# Binding an exposed loop on a GIY-YIG nuclease

An exposed loop poses a mixed chemical problem. Its nonpolar side chains offer surface to bury, but covering them can also strip water from backbone groups, which then need new hydrogen-bond partners. Here the loop belongs to a GIY-YIG nuclease family protein from Chloroflexota, and the binder is a helical miniprotein of 85 residues. All structures are computed, so every effect on binding is a prediction, not a measurement.

Target sequence: MRKGADLAYHWATMCVLTLPIDRRDRELESIPSAPGTYVLILRVEASVRLQIGRLGRFDVPPGGYAYVGSAFGSGGLRGRLRHHLAPVRRPHWHIDWFRTAASVCEVWVAEGAAVEHAWAGHLLEQLGAFAPIPRFGASDCGCATHLIGFPQPIQYAGVIADSMAAHIPGR

Starting binder: PEYLRIFERKMERVLAELRRLAGQSPAYGRLAEETAEVLARYRRLIRSAAEAGDPELAHRHYEESRPEFDRIVQQADRVAEELRR

Co-folded model of the target and the binder:
Amino acid sequence: MRKGADLAYHWATMCVLTLPIDRRDRELESIPSAPGTYVLILRVEASVRLQIGRLGRFDVPPGGYAYVGSAFGSGGLRGRLRHHLAPVRRPHWHIDWFRTAASVCEVWVAEGAAVEHAWAGHLLEQLGAFAPIPRFGASDCGCATHLIGFPQPIQYAGVIADSMAAHIPGR
Amino acid sequence: PEYLRIFERKMERVLAELRRLAGQSPAYGRLAEETAEVLARYRRLIRSAAEAGDPELAHRHYEESRPEFDRIVQQADRVAEELRR
């Protein structure tokens, strides 16, 4: 149960949403319009060399990828995630360029919490994690990267998601 | 860059753990030696790239060192699996 009128915006549980092709719009309706932090879980099926905005060109190995972002603008989590799940027409963010070669499989959300940097760091600390593209999504912060790669498909819906929930204030 | 130091710290932690486990099997001792060599080389290469002001070279050294470390971790997991049998 959501902690309704609590001004501290405590969020006790992460939500993990599987995004099957035929139910994506339906899953988006379950995502709150409120502000918060999110992770896009993506898969790259084959090695590819990608241009990422002005960062340059990078070799991207196949595997699982996690992109961490926040949505504290007027559309909140739902508005931001609707954009990230829509077909890429004209790239704006680094992730828009990356998504030309990667597919989004899951979304993790934490309503109300501003934990983007903590989550990006925590993911990169994982033993098999790597930074495929330095400074990805970090143009206005000091973080190393907000896109974290893993050699194997990410299967951490329980373990990593629970660990990341520990970084949410009030937990 | 922070990701370069994070990788360095991961290697340091794994090295410490392998040294602690060396009494259980000589295989952990050998893996500790391999990890120490990778870590020492990585530190030298990253420092050299930093002194040259060449972040692309630093990233290349990082990418070259990752498979070496990943192999060591995989082998350590295999040793642990064999000892549990």
């Amino acid at each position: 149960m959501r902690k309704g009128a609590d001004l501290a915006y405590h969020w006790a549980t992460m939500c993990v949403l599987t995004l099957p092709i035929d139910r994506r719009d339906r899953e988006l309706e379950s995502i709150p319009s409120a502000p918060g932090t999110y992770v896009l879980i993506l898969r790259v099926e084959a090695s590819v060399r990608l241009q990422i905005g002005r960062l340059g060109r990078f070799d991207v190995p196949p595997g699982g990828y996690a992109y961490v972002g926040s949505a504290f603008g007027s559309g909140g989590l739902r508005g931001r995630l609707r954009h990230h799940l829509a077909p890429v027409r004209r790239p704006h963010w680094h992730i828009d360029w990356f998504r030309t070669a990667a597919s989004v499989c899951e979304v993790w959300v934490a309503e109300g919490a501003a934990v983007e940097h903590a989550w990006a760091g925590h993911l990169l600390e994982q033993l098999g994690a790597f930074a495929p593209i330095p400074r990805f999504g970090a143009s206005d912060c000091g973080c190393a990267t907000h896109l974290i790669g893993f050699p194997q498909p990410i299967q951490y819906a329980g373990v990593i998601a629970d660990s990341m929930a520990a970084h949410i204030p009030g937990r | 860059p922070e990701y370069l130091r994070i990788f360095e710290r991961k290697m340091e932690r794994v090295l410490a753990e392998l040294r602690r486990l060396a009494g259980q099997s000589p295989a952990y001792g050998r893996l500790a030696e391999e990890t120490a060599e990778v870590l020492a080389r990585y530190r030298r290469l990253i420092r050299s790239a930093a002194e040259a002001g060449d972040p692309e070279l630093a990233h290349r050294h990082y990418e070259e060192s990752r498979p070496e470390f990943d192999r060591i971790v995989q082998q350590a997991d295999r040793v642990a699996e064999e000892l549990r049998r």

Binder helices 1 and 3 meet the target mainly from Leu124 to Pro134, where a helix ends and the loop begins. Each mutant is made from, and compared with, the best design so far, called the reference.

## Helix 3 and the middle of the loop

The first mutant combines R66A and R71E in helix 3. Arg66 rests against target Phe130, while Arg71 has no lasting contact. The mutant is predicted to bind much worse, and no reliable complex emerges. Lost packing or the shift toward negative charge could be responsible, but the edits cannot be judged separately.

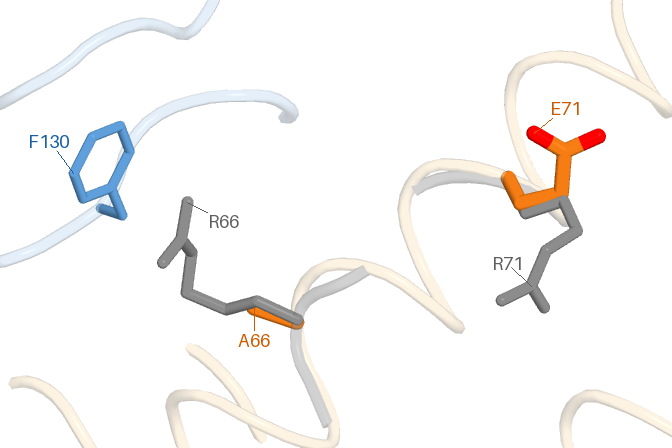
R66A and R71E are overlaid on the reference pose with target Phe130, with old side chains gray, new ones orange and target residues blue. The close-ups each come from a single predicted structure, whose polar contacts are dashed; the text goes by what most predictions agree on, which may be fewer bonds.

Next come K10N and R66V. Besides the Arg66 contact, these involve binder Lys10, which hydrogen-bonds to the target backbone at Leu124, Gln126 and Ala129 and lies against Glu125 and Leu127. Predicted binding is far worse, with no dependable placement. A lysine's ammonium group suits the free carbonyls at a helix end, and asparagine may be too short to reach them.

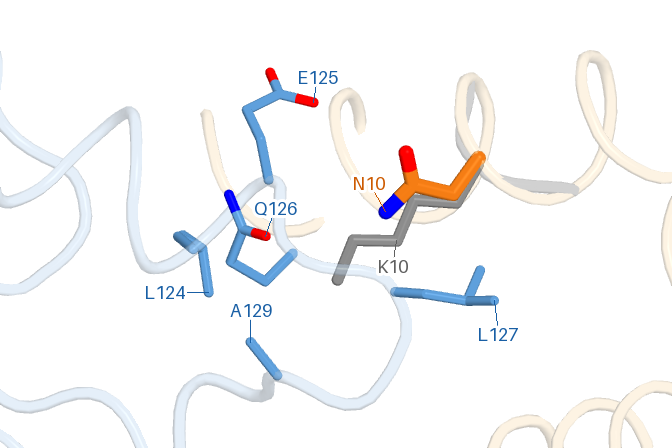
K10N is overlaid on the reference pose beside target Leu124, Gln126 and Ala129.

Now consider L45N, E63I and D77R. Glu63 only grazes target Pro132, and neither Leu45 in helix 2 nor Asp77 in helix 3 has a steady partner. This mutant is predicted to bind much better and becomes the reference. Ile63 lies against target Phe130, Arg77 brushes target Leu127, and binder Tyr62 gains packing with target Ala131; Asn45 stays out of contact. A nonpolar branch plausibly suits the aromatic ring better than a carboxylate does, although the more positive net charge may also help.

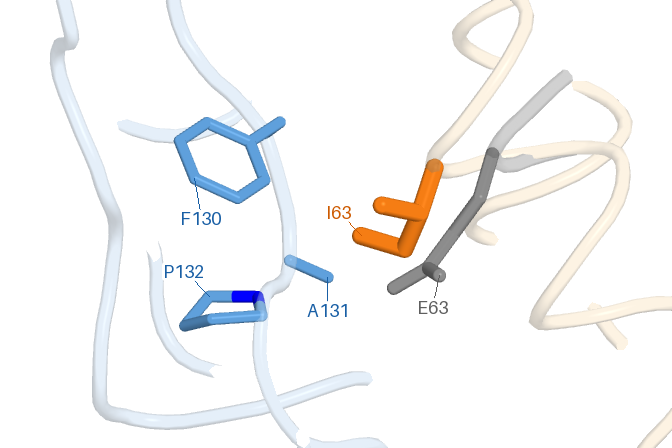
E63I is shown with target Phe130, Ala131 and Pro132.

Y62H and R66A alter two residues that touch target Phe130. Tyr62 also contacts target Ala131 and hydrogen-bonds to its backbone, while Arg66, in this reference, bonds to the target backbone at Gly128 and Ala129. The pair is predicted to bind better, and both edits are carried forward. His62 keeps the tyrosine's contacts, and Ala66 still meets Phe130 without the hydrogen bonds. Binder Val14 now meets target Leu127 as Phe69 loosens from it, Ile63 reaches target Pro61, and Arg13 regains the starting design's salt bridge to target Glu125. Smaller side chains may let the helices settle more snugly. Since R66A also appears in the first mutant, the accompanying edits evidently matter.

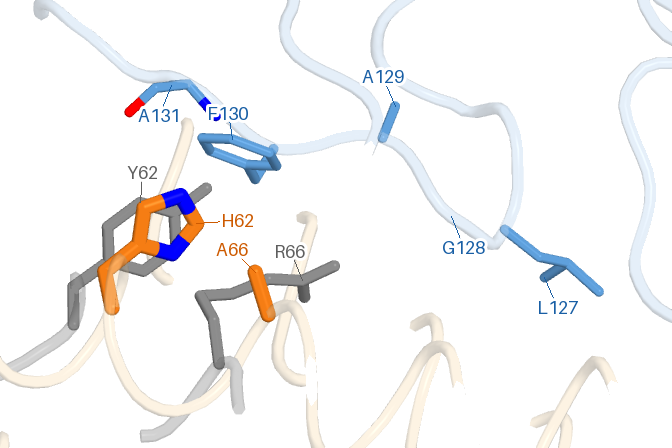
Y62H and R66A appear beside target Leu127 through Ala131.

## Both ends of the loop

I6Q and I63P replace two isoleucines: Ile6 touches target Leu124, and Ile63 sits among target Pro61, Phe130 and Pro132. The prediction is for much worse binding, with no convincing bound arrangement. Glutamine puts a polar amide at a nonpolar contact, and proline probably distorts helix 3. Either could suffice.

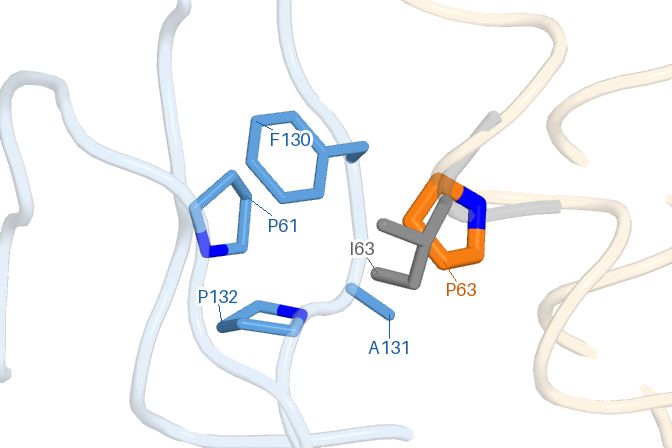
I63P is overlaid on the reference pose with target Pro61, Phe130 and Pro132.

F7W is paired with H59F. Phe7 skims target Ala129, whereas His59 lies against target Pro132 and Pro134 and hydrogen-bonds to the Pro132 backbone. This mutant is expected to bind far worse, and its placement is uncertain. Phenylalanine cannot make histidine's hydrogen bond, and tryptophan may crowd the loop.

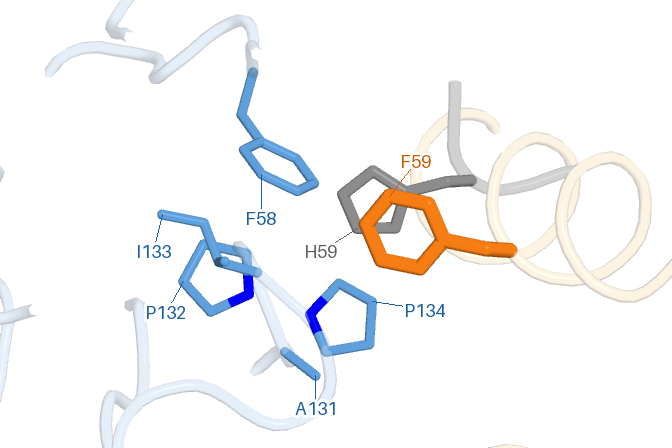
H59F is shown near target Phe58, Pro132 and Pro134.

The next mutant carries K10I, H62Y and F69Y. Lys10 holds the backbone where the target helix ends, His62 meets target Phe130 and Ala131, and Phe69 lightly touches target Leu127. Binding is predicted to be much worse, and the binder finds no well-defined position. Tyrosine at 62 is compatible with earlier complexes, so suspicion falls on isoleucine, whose side chain cannot donate hydrogen bonds, though that edit is not isolated.

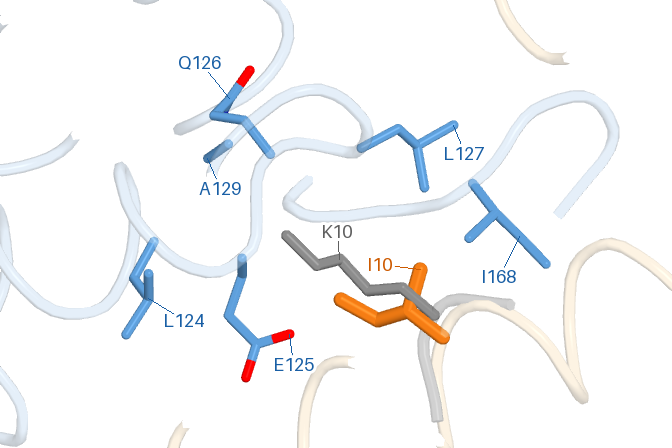
K10I is superimposed on the reference pose with target Leu124, Gln126 and Ala129.

K10F and H59V change the residues that bond to the target backbone around Gln126 and at Pro132, respectively. Together they give far worse predicted binding and no trustworthy complex. Both replacements offer nonpolar surface, which probably cannot compensate for leaving those backbone groups without partners.

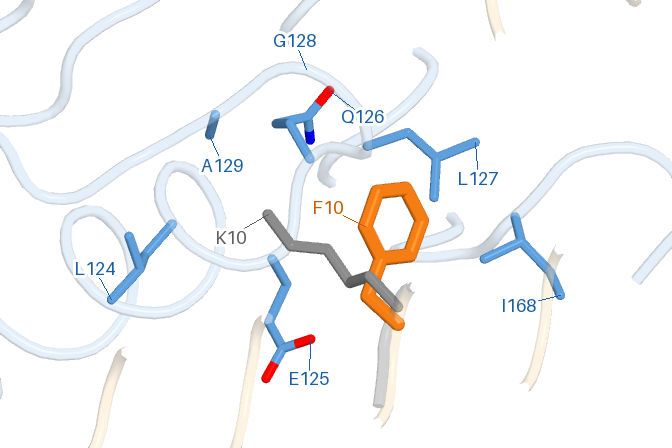
K10F is superimposed on the reference pose beside target Leu124 through Ala129.

## The flank around target Leu127

Take N45D with R77E. Asn45 has no regular target contact, and Arg77 just reaches target Leu127 and Asp162. The mutant is predicted to bind much worse and cannot be placed with confidence. Such light contacts hardly explain this, although Glu77 might be repelled by Asp162.

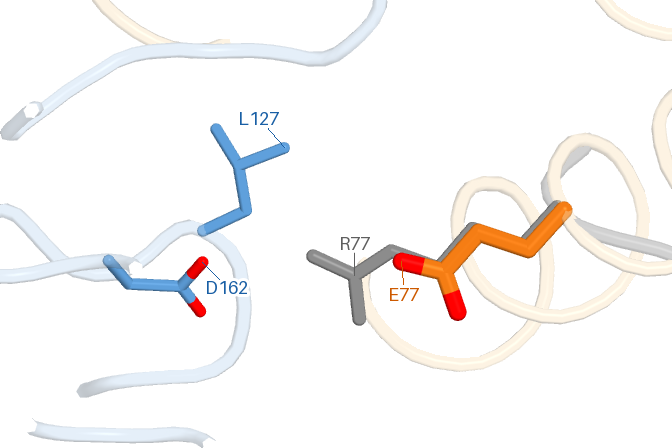
R77E is overlaid on the reference pose with target Leu127 and Asp162.

R60V and F69R replace Arg60, which has no steady partner, and Phe69, at the fringe of target Leu127. Predicted binding is much worse. Arg69 nevertheless lies against Leu127 and bonds to the target backbone there and at Ala129, while binder Phe7 gains contact with target Leu124, Ala129 and Phe130. Meanwhile, Lys10 loses its bonds to target Gln126 and Ala129, and His62 its packing with target Ala131. The arginine may compete with Lys10 for the same backbone, so new hydrogen bonds need not be a net gain.

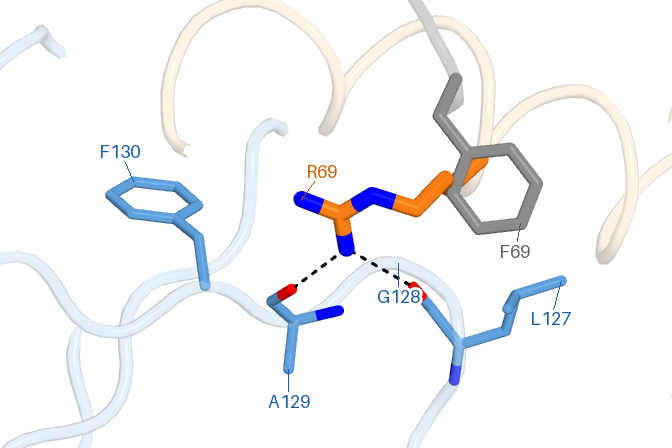
F69R is shown with target Leu127 through Phe130.

## Helix 1 along the loop

Y3L, F7Q and A66Y come together. Tyr3 covers target Ala131 and Pro134, Phe7 grazes target Ala129, and Ala66 touches target Phe130. This combination is predicted to bind far worse. Leu3 keeps the tyrosine's partners and adds target Leu124 and Ala144, the latter also met by binder Glu2. Gln7 has no stable contact. Tyr66 still touches Phe130, but His62 loses both its packing and its hydrogen bond, perhaps because the bulky neighbor displaces it.

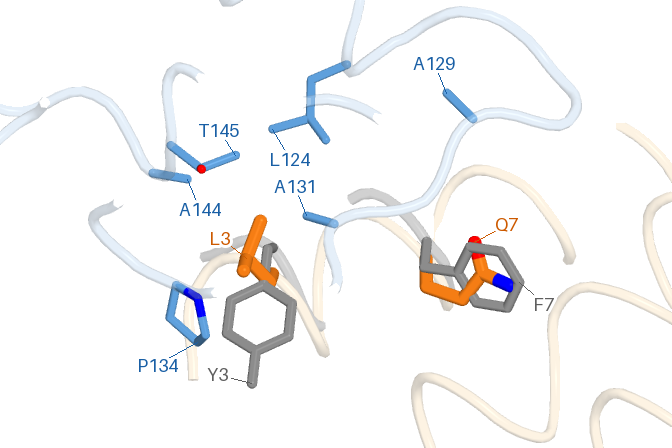
Y3L and F7Q appear with target Leu124, Ala129, Ala131, Pro134 and Ala144.

Another mutant joins R13M, E17V and H62I. Arg13 pairs with target Glu125, Glu17 brushes target Arg171, and His62 bonds to the backbone of target Ala131. Much worse binding is predicted, without a reliable complex. The new side chains can form neither the salt bridge nor the hydrogen bond, and either loss may contribute.

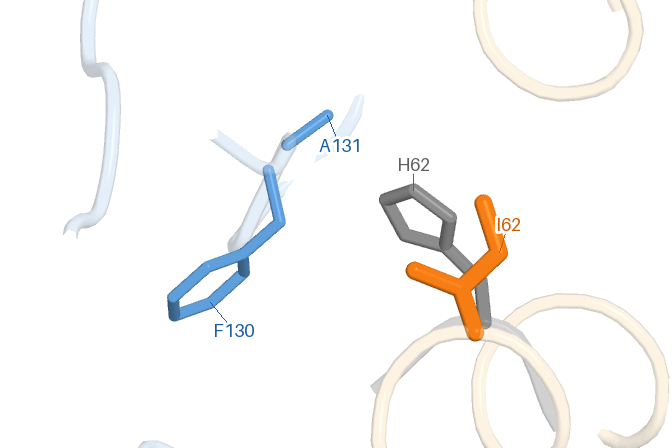
H62I is overlaid on the reference pose beside target Phe130 and Ala131.

Y3M and R13Q alter the ring over target Ala131 and Pro134 and the charged partner of target Glu125. The mutant is expected to bind much worse. Met3 retains both contacts, but Gln13 rests against target Ala166 instead, and His62 stops packing against Ala131. Losing the charge pair is a plausible cause, though methionine may also support the interface less well.

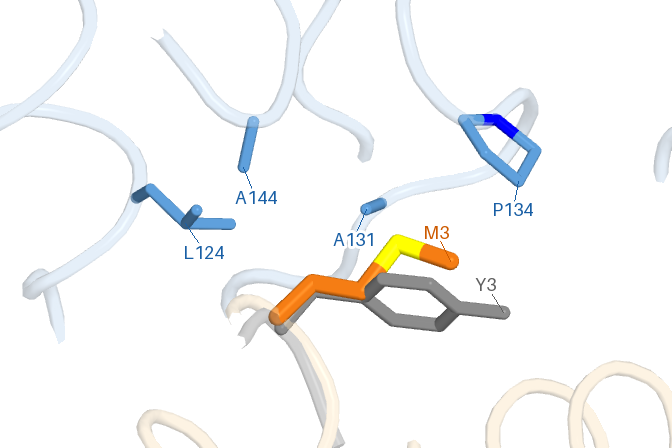
Y3M is shown with target Leu124, Ala131, Pro134 and Ala144.

## Helix 3 across target Phe130 and Pro151

Consider A66M, D70Y and R77Y. Ala66 meets target Phe130, Asp70 touches target Pro151 and hydrogen-bonds to Gln152, and Arg77 skims target Leu127 and Asp162. This mutant is predicted to bind worse. Met66 adds contact with Pro151, and Tyr70 covers target Gly128, Pro151 and Gln152 without the hydrogen bond. Tyr77 only grazes Leu127. The Arg13 salt bridge disappears, as does binder Gln74's contact with Gln152. The added packing apparently fails to repay the lost polar interactions.

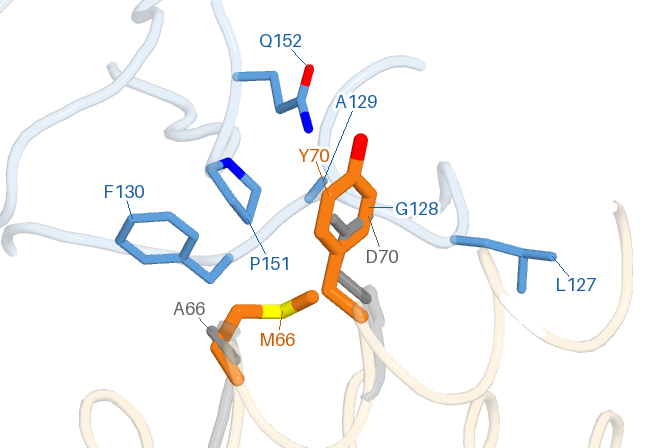
D70Y and A66M appear with target Gly128, Phe130, Pro151 and Gln152.

R60K and A66R change Arg60, which has no persistent contact, and the alanine beside target Phe130. The prediction is for far worse binding. Lys60 stays out of contact, and Arg66 lies against target Pro61 and Phe130, but the binder shifts. Ile63 loses Pro61, and His62 loses packing with target Ala131. Because R60K is conservative, bulk at 66 is the likelier cause.

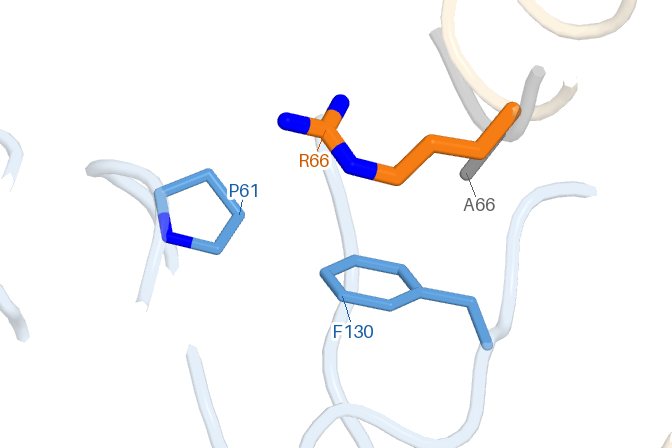
A66R is shown with target Pro61 and Phe130.

## The whole interface

The best design carries L45N, Y62H, E63I, R66A and D77R. It is predicted to bind much better than the starting binder, and its interface is modeled with confidence.

Final binder: PEYLRIFERKMERVLAELRRLAGQSPAYGRLAEETAEVLARYRRNIRSAAEAGDPELAHRHHIESAPEFDRIVQQARRVAEELRR

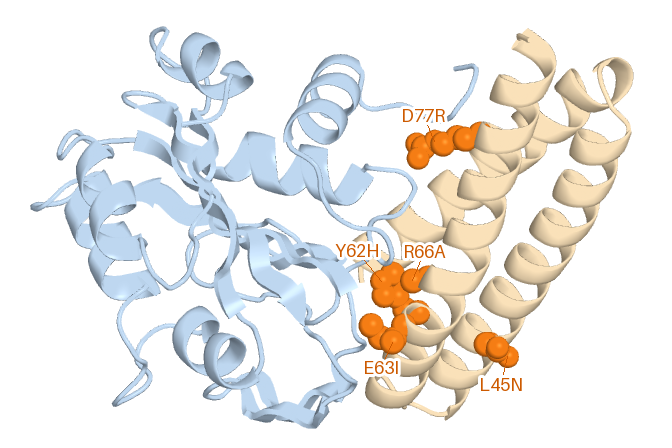
The final complex shows the target in pale blue and the binder in pale orange, with side chains that differ from the start as orange spheres.

The predictions favor a binder that satisfies the loop's backbone, using lysine at 10 for the end of the target helix and histidines at 59 and 62 for target Pro132 and Ala131. They also favor keeping Arg13 opposite target Glu125 and Asp70 beside target Gln152.

Nonpolar contacts surround these polar anchors. Binder Ile63 and a small Ala66 cover target Phe130, Tyr3 covers target Ala131 and Pro134, Ile6 meets target Leu124, and Val14 and Val73 meet target Leu127.

Because every mutant combines edits, these preferences remain inferences. They argue against replacing the anchors with nonpolar groups, putting proline in helix 3, crowding His62 from position 66, placing a rival donor at 69, or adding negative charge at 45 and 77.